The target is a DUF403 domain-containing protein from Micrococcales.

Target sequence: MLSRIAESLFWIGRYVERADGTARILDVHLERLNHLPLEEQRSVARELLAVMGARPQSEEFGLPELLHALAYDKTSATSIAGSLGAARENARRARETVSSSLWESLNTTYYGLNQHRKDVVGTYRFCNWSWNAPQWSGASRTPR

Starting binder sequence: MSSIAAFLSGSGLDDILKELLKEAAEHFPGSKRLRRLVREFPSSMRDPRRRARFIREFNRALEEEFDD

Modelled complex:
């Protein structure tokens, strides 16, 4: 019984550790990437994605796509969102063992990622706009 | 200034860690490691490196409780 509780909390902690570690790796590289020309941004972003065990979806893979792949893609086993989802799923399967307070904190954080994503994307979107002077294509989506 | 680790703290990772620690300390009151982590929790959450160390030590403390 105590062993089951320790095991449940341990696995939740391991997935939280993965989420925190991915966030720290991203933070180190995002600050650097923000100051690079587009070609270097794309190259570094693809290397980081490969190191983290994911694959680029297109040749135009860049900083926004990196953020989705490593932070906000809930379907990914390697993303922050996927790691928090795994922690939450472990708590759900052990809900007779874990407290409602722990469950609520996982739920709140997991479902709060959409607002966090909006804030972060707004912060980093302008870097694609201000270098290389690319033609702004845009009308179909307005960032907020 | 807008780091992802800082956003995660603001969006509740620290709350998860607090609840994890509280629950573990309640179930394993004899653990010296968990008691130390309770005392260190506020200072451990002050920056990303201290938080990462805290999480590793927490997981190690729990591993000791179920591997025996």
């Amino acid at each position: 019984m105590l062993s089951r509780i320790a095991e449940s909390l341990f696995w939740i902690g391991r997935y939280v550790e993965r989420a925190d570690g991915t966030a720290r790796i991203l933070d180190v590289h995002l600050e650097r990437l923000n100051h690079l020309p587009l070609e270097e941004q794309r190259s570094v972003a693809r290397e980081l994605l490969a190191v983290m065990g994911a694959r680029p979806q297109s040749e135009e893979f860049g900083l926004p796509e990196l953020l989705h792949a490593l932070a906000y893609d809930k379907t990914s086993a390697t993303s922050i969102a996927g790691s928090l989802g795994a922690a939450r799923e472990n708590a759900r399967r052990a809900r007779e063992t874990v407290s409602s307070s722990l469950w609520e904190s996982l739920n709140t954080t997991y479902y709060g990622l959409n607002q966090h994503r909006k804030d972060v994307v707004g912060t980093y979107r302008f870097c694609n706009w201000s270098w290389n002077a690319p033609q702004w294509s845009g009308a179909s989506r307005t960032p907020r | 200034m807008s780091s992802i680790a800082a956003f995660l703290s603001g969006s509740g990772l620290d709350d998860i860690l607090k609840e994890l620690l509280k629950e573990a300390a309640e179930h394993f009151p004899g653990s010296k490691r968990l008691r130390r982590l309770v005392r260190e929790f506020p200072s451990s959450m002050r920056d990303p490196r201290r938080r990462a160390r805290f999480i590793r030590e927490f997981n190690r403390a729990l591993e000791e409780e179920f591997d025996d």

All structures and effects described here come from computation, and none was measured experimentally.

Q: What does I4P+S9M do to the starting binder?

A: The modelled interface improves, making this the best design so far. In the binder's first helix, position 4 trades the target's A23, L26, L30 and D27 for L67, A71, Y72 and H116. Unlike serine, M9 reaches the target's A23 and R24. Added nonpolar contact may help, though neither mutation is isolated.

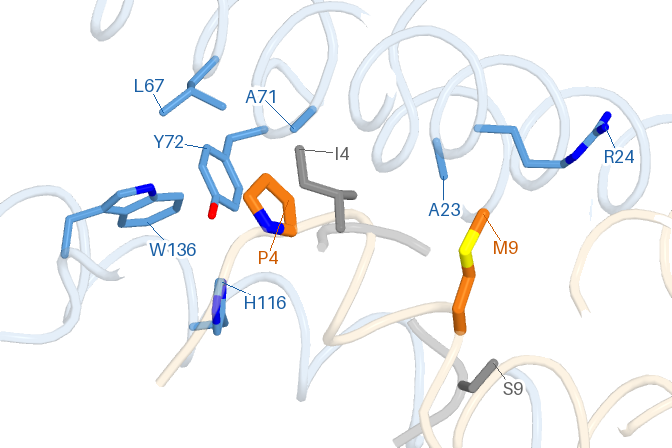
I4P+S9M near the target's A23, R24, Y72 and H116, with old side chains gray, new ones orange and target residues blue. The close-ups each come from a single predicted structure, whose polar contacts are dashed; the discussion ignores those that don't recur across predictions.

Q: How does I16T+A24F+H27F+N59L fare?

A: It is predicted to bind far worse. Both phenylalanines find nonpolar partners, while L59 loses asparagine's hydrogen bonds. I16 packed against the target's S105, L106 and T109; threonine adds hydrogen bonds there, but may fill the site less well.

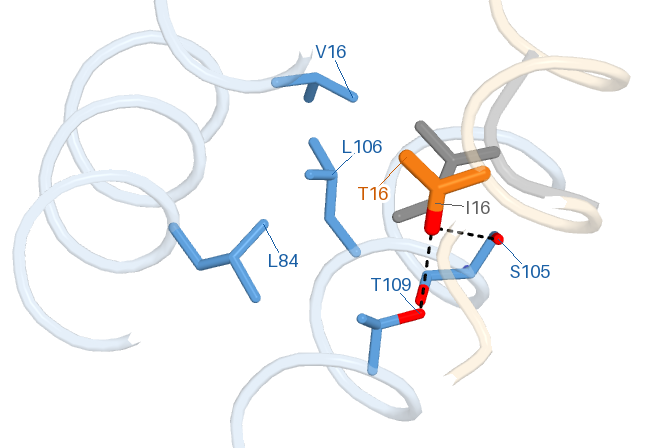
I16T beside the target's S105, L106 and T109.

Q: And D15H+I16Q+E19M+F66D?

A: The modelled interface deteriorates sharply. Q16 hydrogen-bonds to the target's S105 and T109 but leaves L106, and D66 abandons phenylalanine's partners A6, E7 and F10. Since H15 and M19 keep the old contacts, lost hydrophobic packing seems the likelier cause.

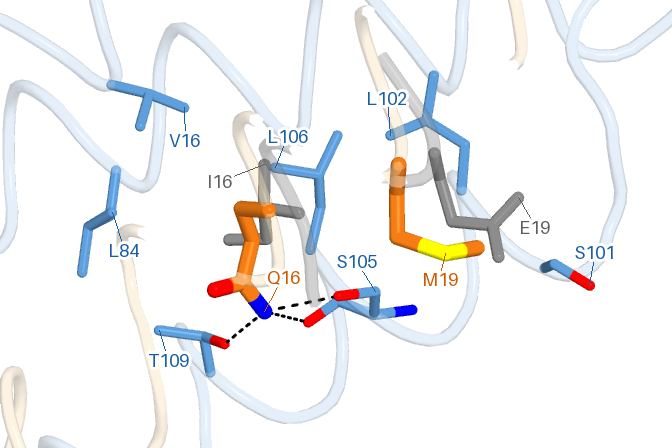
I16Q+E19M near the target's S101, L102, S105 and T109.

Q: What comes of I16L+E23G+I55K+F66E?

A: This variant comes out behind in the prediction. L16 keeps isoleucine's partners, and K55 forms a salt bridge with the target's D20. However, G23 gives up the target's L9, V98 and S99, and E66 touches only its M1, losses that may outweigh the gain.

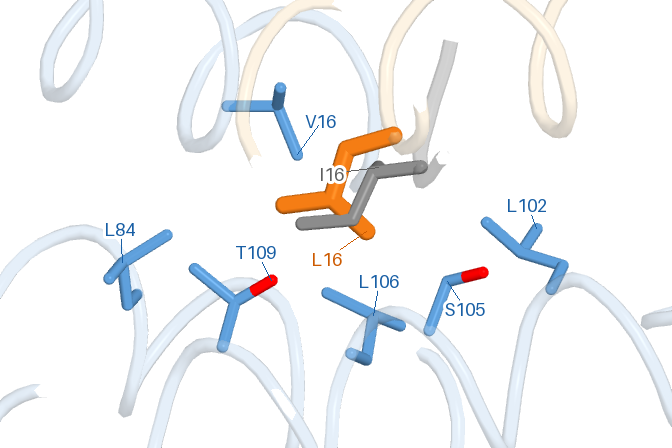
I16L among the target's V16, S105, L106 and T109.

Q: What about S3T+F54W+N59L+F66A?

A: It is predicted to bind better and becomes the best design so far. In the binder's third helix, L59 loses asparagine's hydrogen bonds but lies against the target's F10, G13, R14 and E17. The small A66 leaves the target's F10, keeps A6 and E7, and gains a backbone hydrogen bond to S3. T3 and W54 make little or no contact. The third helix may sit better, but no single mutation can be credited.

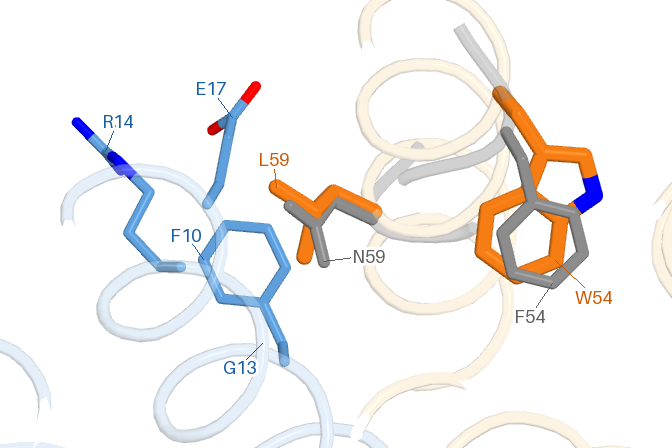
N59L+F54W, with the target's F10, G13, R14 and E17.

Q: Building on that design, what does T3R+D15Y+L62H+A66V do?

A: It falls far behind in the prediction, and the binder shifts. Y15 gains packing on the target's S105 and T108, but H62 loses L9, and V66 and R3 have no steady partner. Polar histidine may suit the target's L9 and F10 poorly.

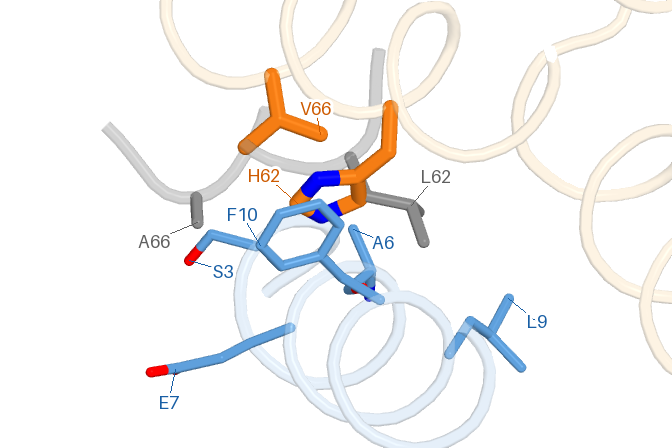
L62H+A66V near the target's A6, L9 and F10.

Q: How does A5G+E19I+R51Q+R56Q compare?

A: Predicted binding is worse, with a shifted pose. G5 loses the target's A23, L26 and D27, while I19 keeps glutamate's partners. The glutamines hydrogen-bond to the target's R24 and E17, perhaps too little to replace R51's salt bridge with D20.

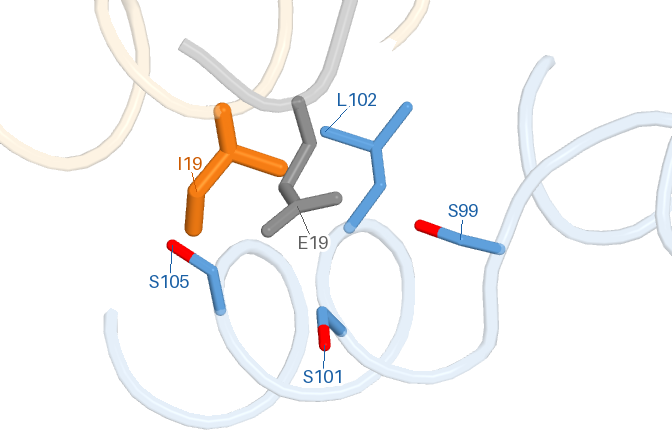
E19I beside the target's S101 and L102.

Q: What happens with A6G+L8E+H27E+A66G?

A: The prediction hardly changes, so the best design so far stays. The binder shifts, E8 leaves the target's Y72, H116 and V120, and both glycines lose backbone hydrogen bonds; E27 still meets the target's I5. The contacts do not explain this tolerance.

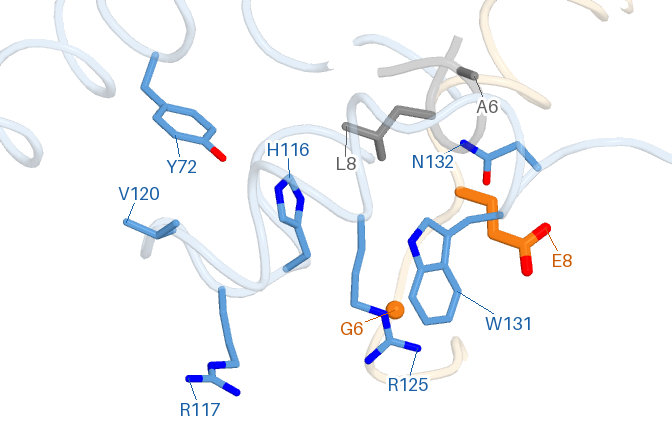
L8E+A6G, with the target's Y72, H116, V120 and W131.

Q: What is the effect of M1S+E23L?

A: The pair is predicted to be harmless, though no gain. Position 1 has no steady partner either way. Leucine loses glutamate's hydrogen bonds to the target's S99 but still covers L9 and V98, suggesting that packing suffices here.

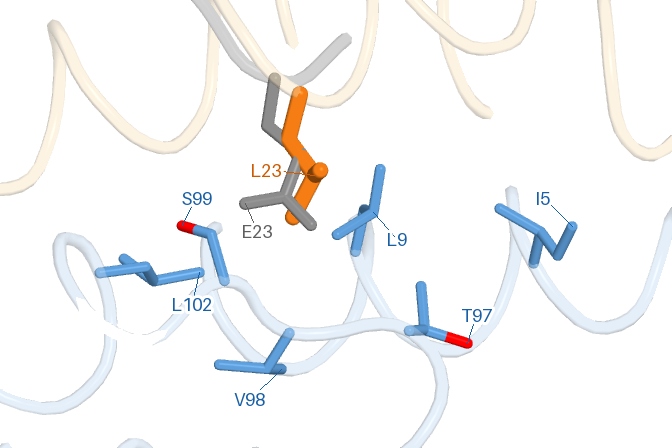
E23L near the target's L9, V98 and S99.

Q: And F7Q+D15A?

A: It comes out level in the prediction. Q7 loses phenylalanine's contact with the target's D119, and position 15 still only grazes S105. Both positions seem peripheral.

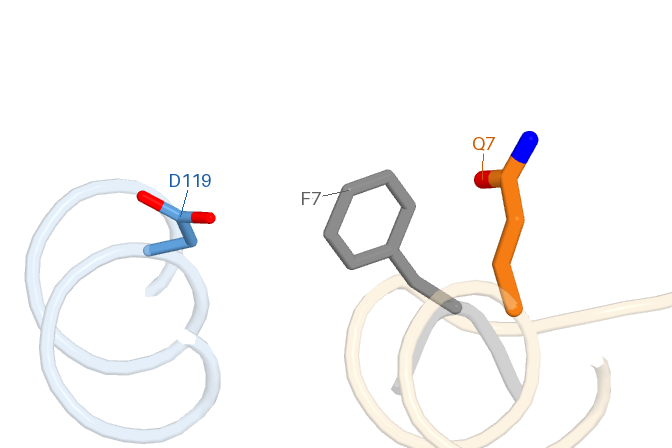
F7Q with the target's D119.

Q: What does L59F+L62F bring?

A: It is predicted to destabilize the complex greatly. F59 loses the target's R14 and E17, F62 moves from L9 and F10 to L2 and A6, and the pose shifts. The rings may be too bulky for this closely packed face.

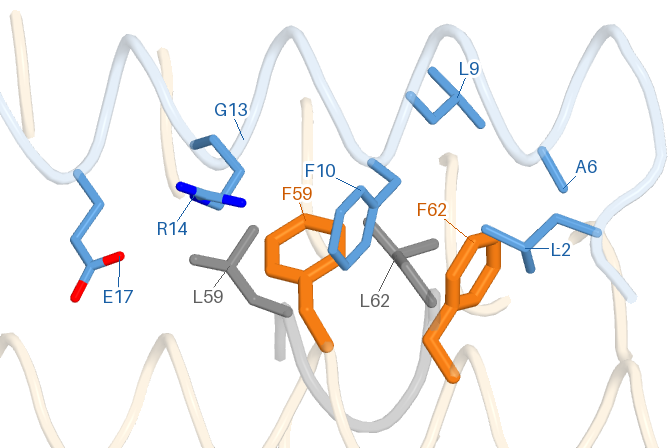
L59F+L62F along the target's A6, F10 and G13.

Q: How does P4E+F7Q fare?

A: Predicted binding is about the same. E4 loses proline's packing on the target's L30, V120 and Y124, and Q7 again has no steady partner. Proline therefore looks dispensable in this design.

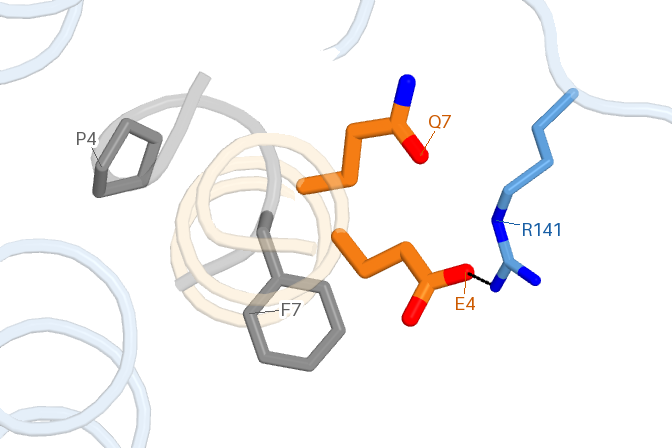
P4E+F7Q with the target's R141, the old binder overlaid on the new pose.

Q: What about T3S+F7Q+D15S+R49E?

A: The modelled interface neither improves nor deteriorates appreciably. S3 hydrogen-bonds to the target's D27, but the binder's A5 loses L26 and D27, possibly cancelling that gain. Q7, S15 and E49 make little or no contact.

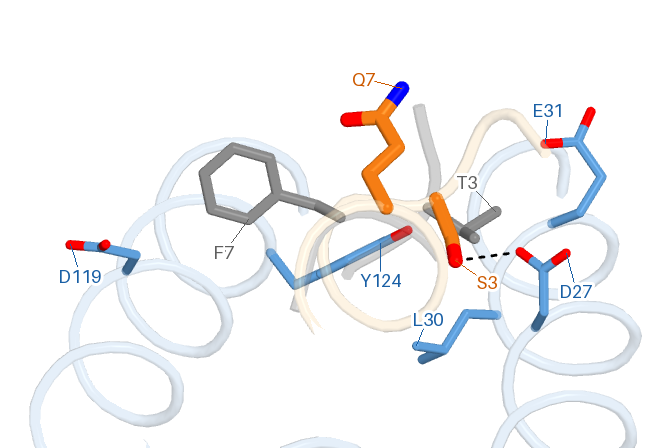
T3S+F7Q near the target's D27 and D119.

Q: What follows from L13R+L20E?

A: The variant is predicted to bind far worse, and no reliable pose emerges. L13 lay against the target's A19 and D20, and L20 against its L9, I12 and L102. Burying charge is costly, which probably matters most in that second, wholly nonpolar patch, though the mutations are not separated.

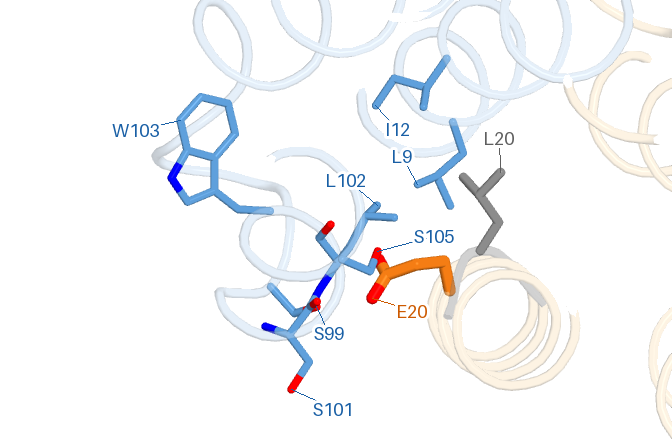
L20E near the target's L9, I12 and L102, with the variant overlaid on the earlier pose.

Q: How does I16F+F28L+R49W+R51G do?

A: It trails badly in the prediction. F16 swaps the target's S105 and T109 for I12 and L102, L28 loses I5, and G51 drops the salt bridge to D20; W49 has no steady partner. The pose shifts, perhaps to accommodate the ring at 16.

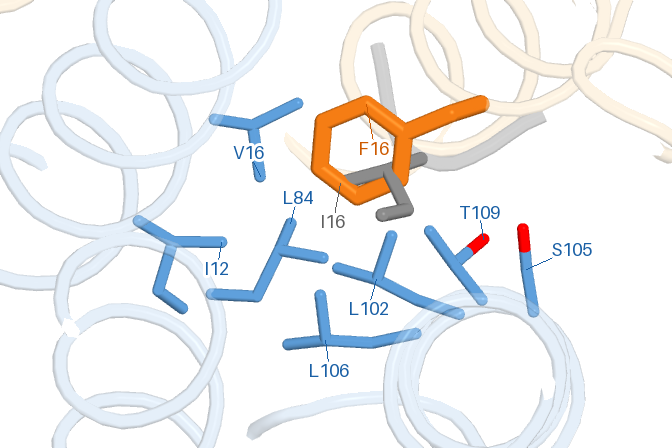
I16F among the target's I12, V16, L102 and L106.

Q: And A5K+E23S+F28G+R51Y?

A: The modelled interface deteriorates severely, and the binder moves. K5 loses the target's A23, L26 and D27, G28 its L2, I5 and A6, and Y51 its D20. S23 only brushes L9 and S99. With losses so widespread, none can be singled out.

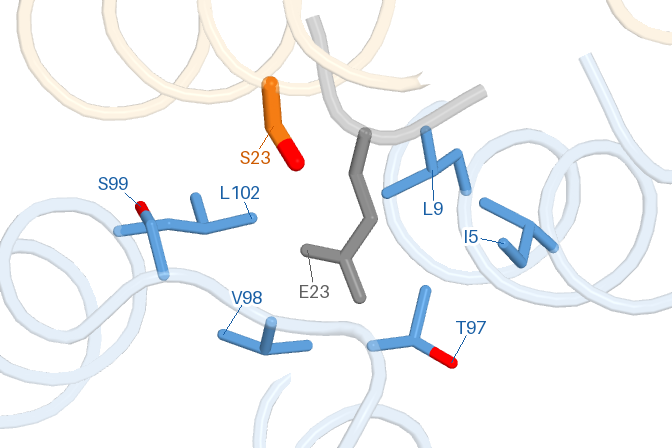
E23S near the target's L9, V98 and S99.

Q: What does P4S+E65Q do?

A: It is predicted to make little difference. S4 sheds proline's contacts, as glutamate did, and position 65 still just skims the target's S3 and A6. Neither position appears essential.

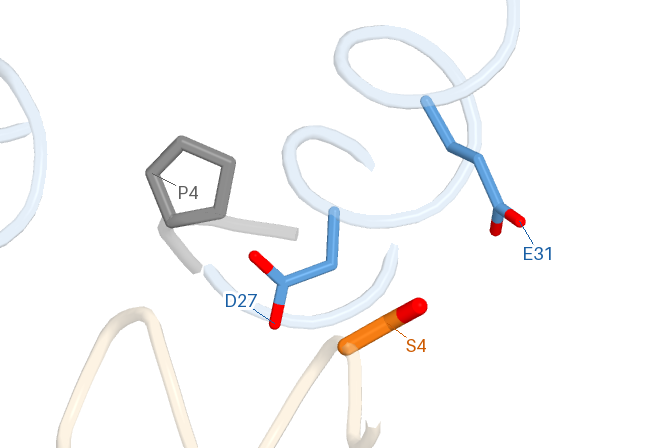
P4S with the target's D27 and E31, the old binder overlaid on the new pose.

Q: What comes of G12K+A24I?

A: Predicted binding is much worse, and the binder cannot be placed with confidence. G12's backbone hydrogen-bonded to the target's T109, while A24 lightly touched L9. Larger side chains at either spot may keep the first helix from settling.

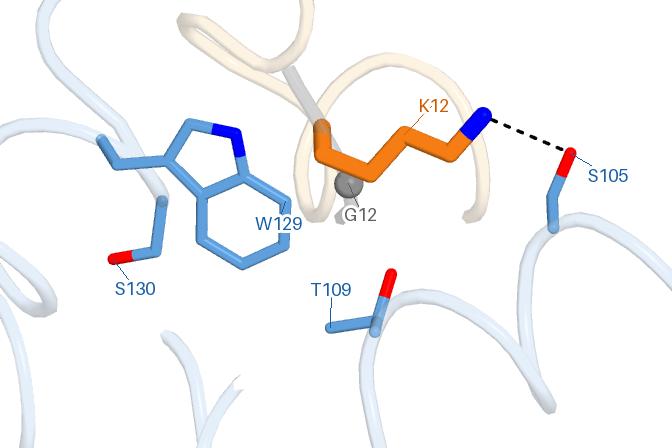
G12K near the target's S105 and T109.

Q: How does I55Y+L62W+E65L+A66S fare?

A: It comes out far behind in the prediction. Y55 adds a hydrogen bond to the target's D20, and W62 adds A6 to leucine's partners. L65 and S66 move from around the target's A6 toward M1 and L2. Extra bulk may displace the helix end despite the added contacts.

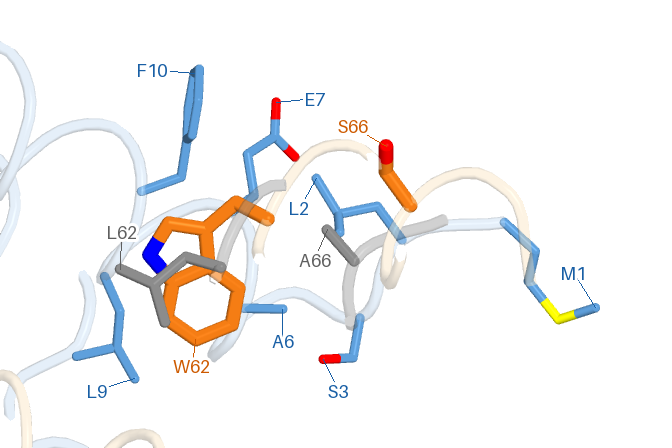
L62W+A66S near the target's M1, L2, A6 and F10.

Q: Which design is best overall, and what does this target want?

A: The best in the prediction carries S3T+I4P+S9M+F54W+N59L+F66A relative to the start.

Final sequence: MSTPAAFLMGSGLDDILKELLKEAAEHFPGSKRLRRLVREFPSSMRDPRRRARWIREFLRALEEEADD

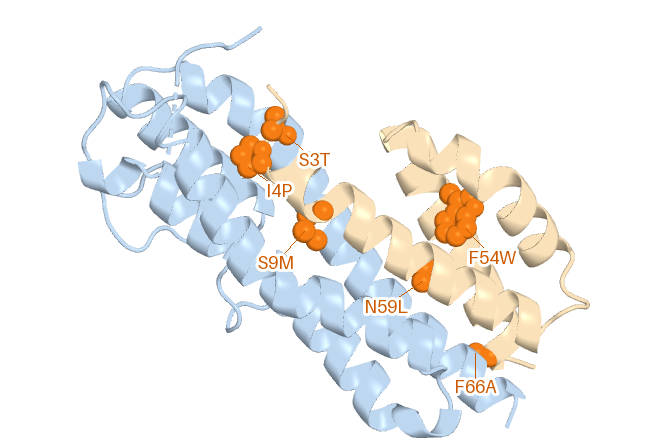
The final complex, with the target pale blue, the binder pale orange and side chains that differ from the start as orange spheres.

The predictions favor two closely fitting, largely nonpolar binder helices, although grouped mutations leave individual roles uncertain. On the first, they favor L13 against the target's A19 and D20, I16 against V16 and L106, and L20 against L9, I12 and L102. Positions 12 and 24 are best kept small, and 23 needs enough side chain, glutamate or leucine, to cover the target's L9 and V98. The binder's A5 and M9 cover the target's A23, and its F28 covers L2, I5 and A6.

On the third helix, the predictions favor R51 paired with the target's D20, I55 beside it, leucines at 59 and 62 around the target's F10, and alanine or glycine at 66. Binder positions 4, 7 and 15 tolerate several substitutions. They argue against charge in the hydrophobic core, larger side chains at 12 or 24, and aromatic rings at 16, 59 or 62. Extra hydrogen bonds do not appear to make up for a poorer fit.